The starting design is a 66-residue minibinder that lays two helices across a mostly loop-built surface of its target, gamma-glutamyl-hercynylcysteine sulfoxide hydrolase from Mycobacterium tuberculosis.

Target sequence: MCRHLGWLGAQVAVSSLVLDPPQGLRVQSYAPRRQKHGLMNADGWGVGFFDGAIPRRWRSAAPLWGDTSFHSVAPALRSHCILAAVRSATVGMPIEVSATPPFTDGHWLLAHNGVVDRAVLPAGPAAESVCDSAILAATIFAHGLDALGDTIVKVGAADPNARLNILAANGSRLIATTWGDTLSILRRADGVVLASEPYDDDSGWGDVPDRHLVEVTQKGVTLTALDRAKGPR

Starting binder: SRRERELRAVEELIRPLEVTLRRIKKRLAEEDDGDSEEAKILTHEIRRNRQHLKGYYEQRERLRRQ

The predicted pose of the binder on its target:
């Protein structure tokens, strides 16, 4: 389980999304408000940001809440596209930098909020870590992000207990899924925020329904349902 | 002083973790099935929270002895 946040818009400081909001990811690392499983995200943090189309990452296996280097540097890191996360490791998974989101294929940044049985994932794609989220990231990268919706539906069918909230960014797009946990949207004058939960009490936050794909581009925000077949109500 | 600022900084890390630890223990005590996924997550969180607190308590004691 983790909390993640994505930004696409004007150049903004990482601190303005992660530290400055009253309920930002720093606070969500020890006191999340809408987290469905557990109450801490203390097993690492990561910030990915884009220099044009080039993804850059800064990650740690330590908690975010007390990281003085992050507090010093984050105001100086500015980008038009940012993906940040705080990690709660699945029980039995390693706590290490290689297991800490965001993951990358050199083009995309990706975070996973949830859990998945590694046994339902293909063995072939190279992953950054043995943790379930890293193997899932490698699977998604191998199929490509345009296939994200189809990939999530197939994994969810193979593992009915999986939680498969994805957030991915490439410098010009944010793509996200809801599959077992929350996602909220804030449309600002200067850009769009996707977040596991709102970082403040702004009345403009809206919720994404479960089982949806969200895409953000300069053209706006689209939502698409992931479950085409009607099941029992 | 520098020492006083450092003590305040470590205490600002300790306080919210102690609050969260109390909340985790309360939620675990309310869990009907001690072997549920949620109970396992909360048990893991108690262990991790205590590990972080132990480190901060040792830091606070070192600063107090200076």
């Amino acid at each position: 389980m983790c909390r993640h946040l994505g930004w696409l818009g004007a150049q903004v400081a990482v601190s303005s999304l992660v530290l400055d909001p009253p309920q930002g990811l720093r606070v969500q690392s020890y006191a999340p408000r809408r987290q469905k499983h557990g109450l801490m995200n203390a097993d690492g943090w990561g910030v990915g940001f884009f220099d044009g189309a080039i993804p850059r990452r800064w990650r740690s296996a330590a908690p975010l809440w007390g990281d003085t280097s992050f507090h010093s540097v984050a105001p100086a890191l500015r980008s038009h596209c940012i993906l940040a996360a705080v990690r709660s490791a699945t029980v039995g998974m390693p706590i290490e930098v290689s297991a800490t989101p965001p993951f990358t294929d050199g083009h995309w940044l990706l975070a996973h909020n949830g859990v998945v049985d590694r046994a339902v994932l293909p063995a072939g794609p190279a992953a950054e870590s043995v943790c379930d989220s890293a193997i899932l990231a490698a699977t998604i990268f191998a199929h490509g992000l345009d296939a994200l919706g189809d990939t999530i539906v197939k994994v969810g069918a193979a593992d009915p207990n999986a939680r498969l909230n994805i957030l991915a960014a490439n410098g010009s797009r944010l793509i996200a899924t809801t599959w077992g946990d929350t996602l909220s949207i804030l449309r600002r004058a200067d850009g769009v925020v996707l977040a596991s939960e709102p970082y403040d009490d702004d009345s403009g936050w809206g919720d994404v329904p479960d089982r949806h794909l969200v895409e953000v581009t300069q053209k706006g925000v689209t939502l698409t349902a992931l479950d085409r077949a009607k099941g029992p109500r | 002083s520098r020492r006083e600022r450092e003590l305040r900084a470590v205490e600002e890390l300790i306080r919210p973790l102690e609050v969260t630890l109390r909340r985790i223990k309360k939620r675990l005590a309310e869990e009907d099935d001690g072997d549920s996924e949620e109970a396992k997550i909360l048990t893991h969180e108690i262990r991790r929270n205590r590990q972080h607190l132990k480190g901060y308590y040792e830091q606070r004691e070192r600063l107090r002895r200076q």

On the binder's first helix, L13 and L17 lean against target W65, while P16 and T20 meet target Y30 and R23, I24 and R27 gather around target L39. On the second helix, E38 and E45 hydrogen-bond to the target loop spanning H37 to M40, and E37 and R48 form salt bridges with target R163 and D43, respectively. Further along, N49 touches target M40, and H52 and Y56 reach target W65.

All structures and changes in binding here come from computation, not measurement. Each design is made from, and compared with, the best one so far, called the template.

What do V19P and R27K, both on the first helix, do to binding?

Result: Predicted affinity is about the same, so the starting design remains the template. Position 19 has no lasting target contact as valine or proline, and lysine at 27 rests against target L39 as arginine does. Proline often strains a helix, but no net cost shows for this pair.

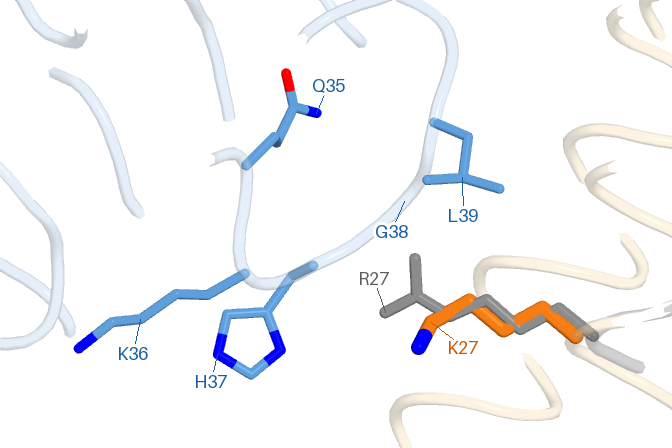
R27K beside target residues Q35 to L39, with the old side chain in gray, the new one in orange and the target's residues in blue. Here and below, any dashes link polar atoms that lie close in one sampled model; the text goes by what most predictions agree on, which may be fewer bonds.

How does the binder fare with N49L and H52I on the second helix?

Result: Predicted affinity rises, and this design becomes the template. Leucine at 49 keeps the contact with target M40, while isoleucine at 52 stays on target W65 and gives up histidine's contact with P63. Nonpolar side chains plausibly suit the methionine and tryptophan surfaces, though neither mutation can be credited alone.

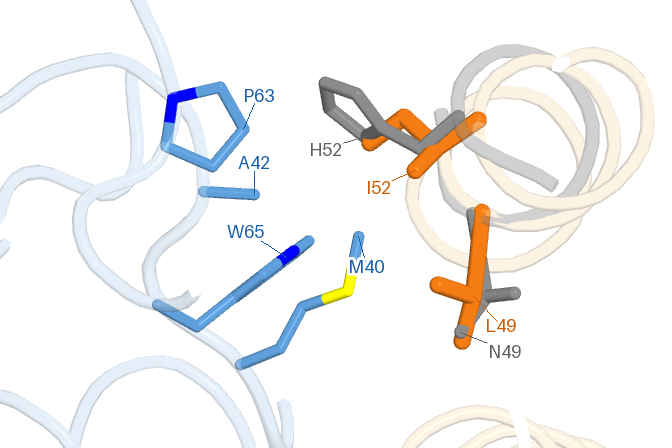
H52I and N49L with target M40, A42, P63 and W65.

What happens with T20F and E38S, one on each helix?

Result: There is a large predicted loss, and both mutations are dropped. In the template, binder T20 hydrogen-bonds to the backbone of target Y30, and binder E38 lies against target H37 while bonding to the backbone of G38. The model cannot place the new design reliably, so its contacts are unknown. Phenylalanine lacks threonine's hydroxyl and serine lacks glutamate's reach, and either could matter.

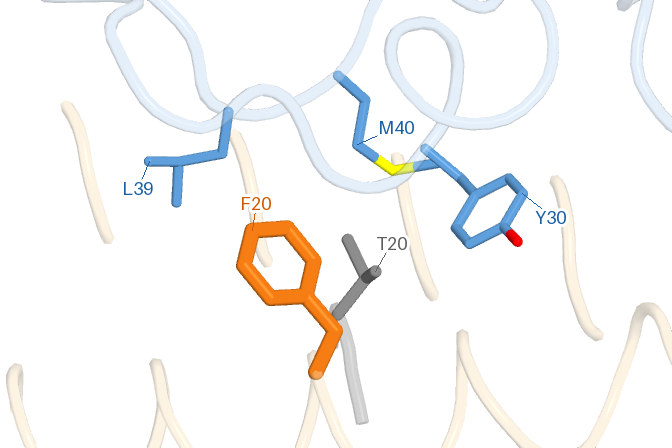
T20F with target Y30, L39 and M40.

What if L17I, R23M, E45D and R48H come together?

Result: By the model, this design is far less likely to bind, and the template stands. No trustworthy bound arrangement emerges, leaving only the old contacts as a guide. Binder L17 nestles against target Y30 and W65, and R23 grazes target A31 and L39. Binder E45 bonds to the backbone of target L39 and M40, while R48 bonds to the backbone of target A42 and pairs with D43. Shorter side chains at 45 and 48 may fall short of these partners, but the mutations' effects cannot be separated.

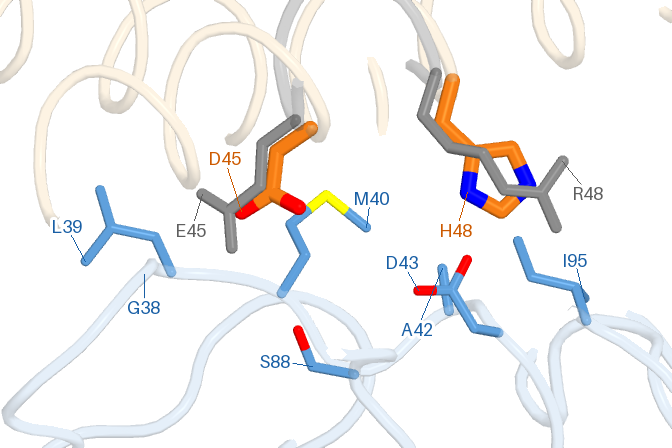
E45D and R48H among target G38, L39, M40, A42 and D43.

What does L17E do by itself?

Result: Predicted affinity falls sharply, so leucine stays. Glutamate at this first-helix position still touches target Y30 and W65 and adds a hydrogen bond to W65, while binder L13 loses its contact with that tryptophan. Taking a charge out of water and setting it between aromatic rings probably costs more than the new bond repays.

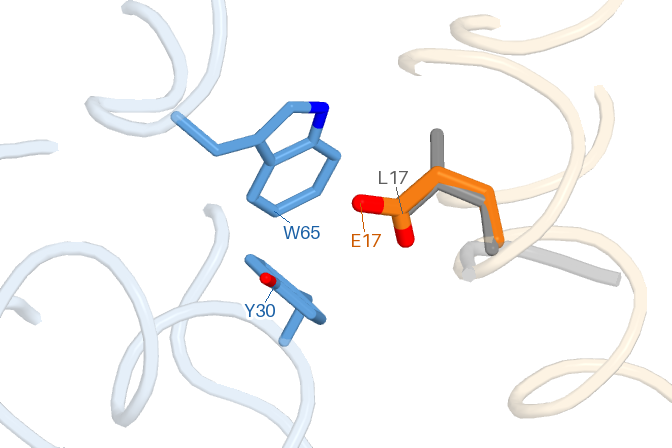
L17E with target Y30 and W65.

How about P16F, one position earlier?

Result: It brings a slight predicted loss and is not kept. Phenylalanine meets target Y30 just as proline does, but neighboring binder L17 loses touch with Y30. The bulky ring may crowd this corner.

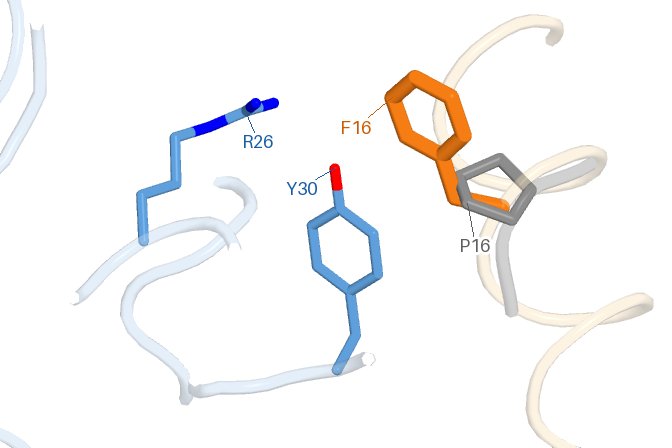
P16F near target R26 and Y30.

What follows from H44Y and L49T on the second helix?

Result: The model rates this design less likely to bind, and the template is unchanged. Tyrosine at 44 trades histidine's contact with target V91 for a hydrogen bond and close contact with target D43. Threonine at 49 only brushes target M40, where leucine sits snugly, and binder I52 comes away from target W65. The thinner nonpolar contact may outweigh the added bond.

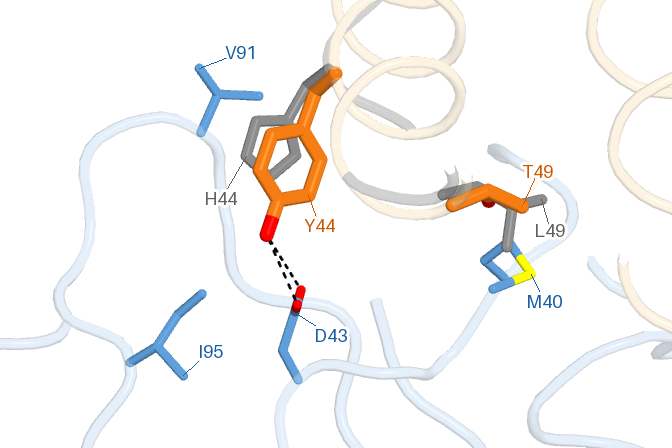
H44Y and L49T with target M40, D43, V91 and I95.

Do E37Q, L49W, I52M and Y56V change the prediction?

Result: Predicted affinity falls, and none of these second-helix mutations is carried forward. Tryptophan at 49 spreads across target Y30, M40 and W65, and methionine at 52 reaches target A42 as well as W65. However, position 37 loses its salt bridge to target R163, and position 56 its hydrogen bond to target W65. The broader contact may not repay those losses, or the tryptophan may itself be too large.

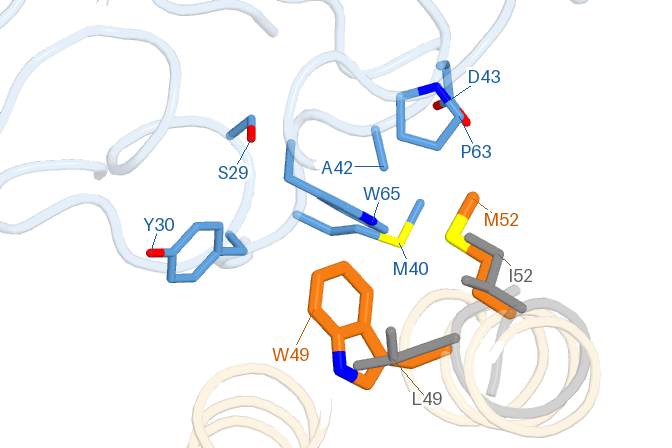
I52M and L49W among target Y30, M40, A42, P63 and W65.

What is the effect of combining R27K, H44R, E45Q and K54R?

Result: There is a slight predicted gain, and all four mutations enter the template. Arginine at 44 keeps the contact with target V91 and adds a salt bridge to target D43. Glutamine at 45 preserves the bonds to the backbone of target L39 and M40 and adds one to S88; its amide can both donate and accept hydrogen bonds. Binder K27 still lies on target L39, and position 54 has no stable target contact before or after. The new polar links are a plausible source of the gain, though neither is tested alone.

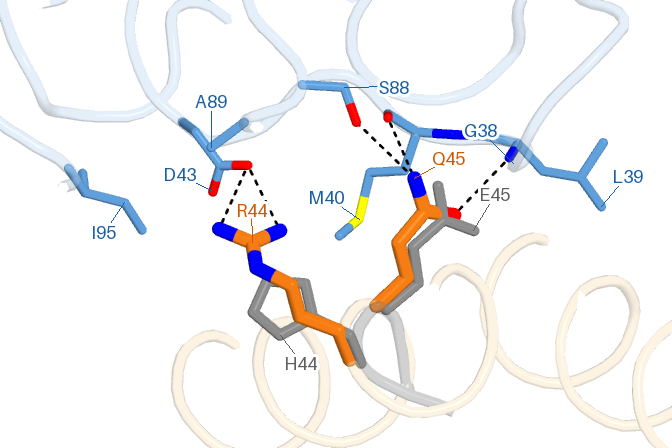
E45Q and H44R with target G38, L39, M40, D43 and S88.

Where do L49M and I52D leave the binder?

Result: Predicted affinity holds roughly level, and the template keeps L49 and I52. Methionine at 49 touches target W65 in addition to M40. Aspartate at 52 stays against W65 and hydrogen-bonds to it, while binder E38 loses a hydrogen bond to target H37. Position 52 thus seems able to take a charge, at least alongside M49.

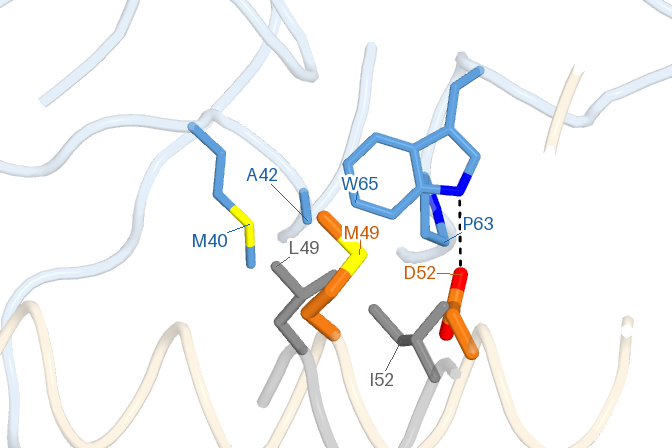
I52D and L49M with target M40, A42, P63 and W65.

What about V10L together with L49N, which restores the starting asparagine?

Result: This is probably a predicted loss, and the design is set aside. Neither valine nor leucine at position 10 on the first helix holds a target contact. Asparagine at 49 still meets target M40, but its polar amide may suit methionine less well than leucine does. Binder E38 also loses its close fit against target H37, so the cause is uncertain.

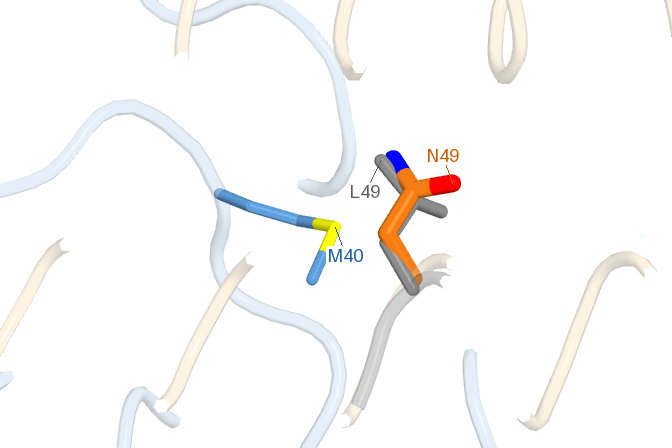
L49N beside target M40.

How does the interface respond to I41Q and Q45T on the second helix?

Result: Predicted affinity falls steeply, and neither mutation is adopted. Glutamine at 41 leaves target H37 for T90 and V91, bonding to the backbone of A89 and V91. Threonine at 45 still touches target M40 but loses the contact with G38 and the hydrogen bonds to L39, M40 and S88. It is likely too short to secure that loop, although the shift at 41 may also contribute.

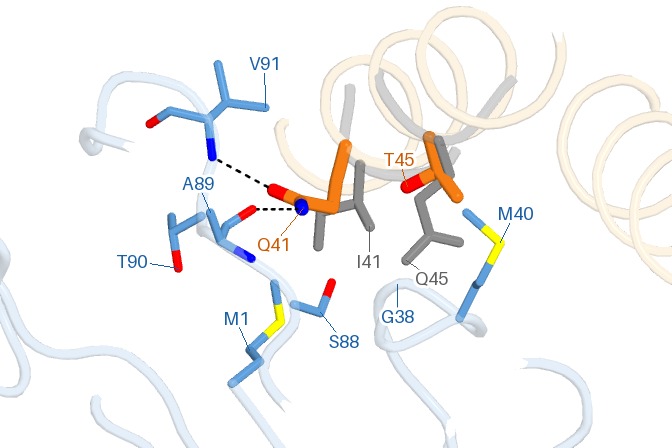
I41Q and Q45T among target G38, M40, S88, A89, T90 and V91.

What does P16I do on its own?

Result: The design is slightly more likely to bind, by the model, and becomes the template. Isoleucine keeps proline's contact with target Y30, and binder T20 and I24 now settle against target M40. Since phenylalanine here gives a slight predicted loss in an earlier template, the benefit probably reflects side-chain fit more than the mere removal of proline.

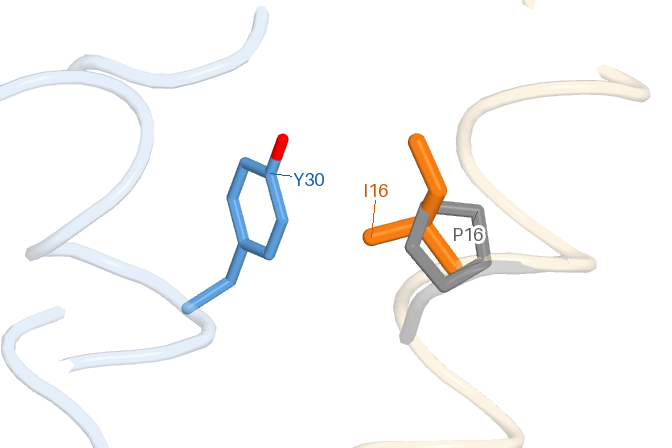
P16I beside target Y30.

What comes of K27Y, E37W, L42Y and Y56M?

Result: The predicted loss is large, and the template stays as it is. Tyrosine at 27 keeps the contact with target L39, and tyrosine at 42 presses on target G38, which leucine only skims. Tryptophan at 37 forfeits the salt bridge to target R163 for a glancing touch on V91, and methionine at 56 loses the hydrogen bond to target W65. Binder T20 and I24 also slip off target M40. The lost polar links may explain part of the fall, but no mutation is isolated.

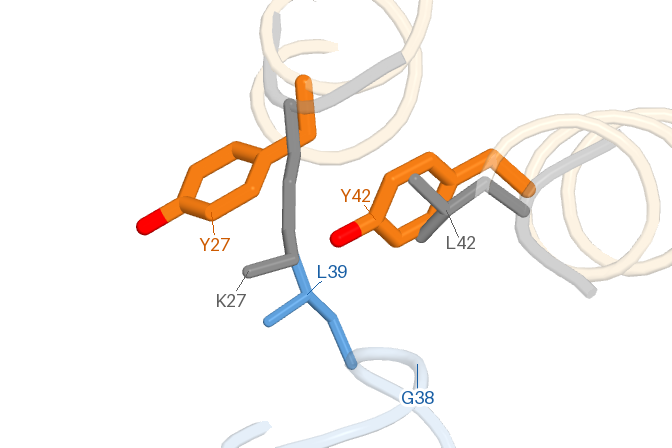
K27Y and L42Y with target G38 and L39.

The best design overall carries P16I, R27K, H44R, E45Q, N49L, H52I and K54R. It shows a large predicted gain over the start, and its interface is modelled with confidence.

Final binder: SRRERELRAVEELIRILEVTLRRIKKKLAEEDDGDSEEAKILTRQIRRLRQILRGYYEQRERLRRQ

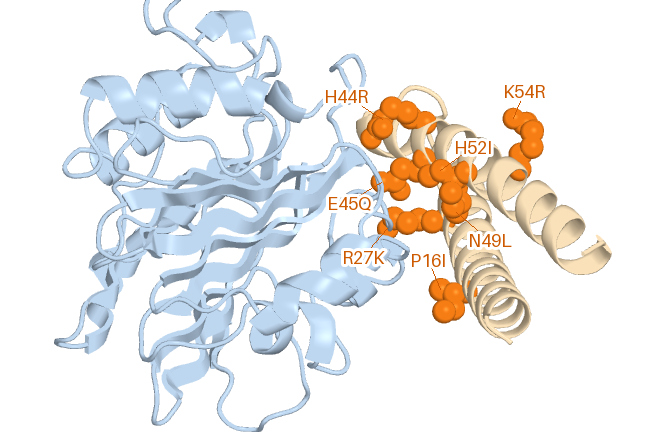
The whole final complex, with the target in pale blue, the binder in pale orange and the side chains that differ from the start as orange spheres.

What, then, does this target want from a binder?

The predictions favor nonpolar side chains of moderate size over target Y30, M40 and W65: leucine at binder positions 13 and 17, isoleucine at 16, and leucine or methionine at 49. Position 52 appears more permissive, taking isoleucine or, with M49, aspartate.

Around that patch, they favor polar side chains that reach their partners. Glutamine or glutamate at binder 45 holds the backbone of target L39 and M40, and arginines at 44 and 48 pair with target D43. The links from binder T20, E37, E38 and Y56 to target Y30, R163, G38 and W65, respectively, also look worth keeping, though the evidence comes from combined mutations.

The predictions argue most directly against a negative charge at 17 and, mildly, against phenylalanine at 16. They also disfavor designs that shorten the side chain at 45, put threonine or probably asparagine at 49, or give up the polar links at 37 and 56 while adding aromatic bulk.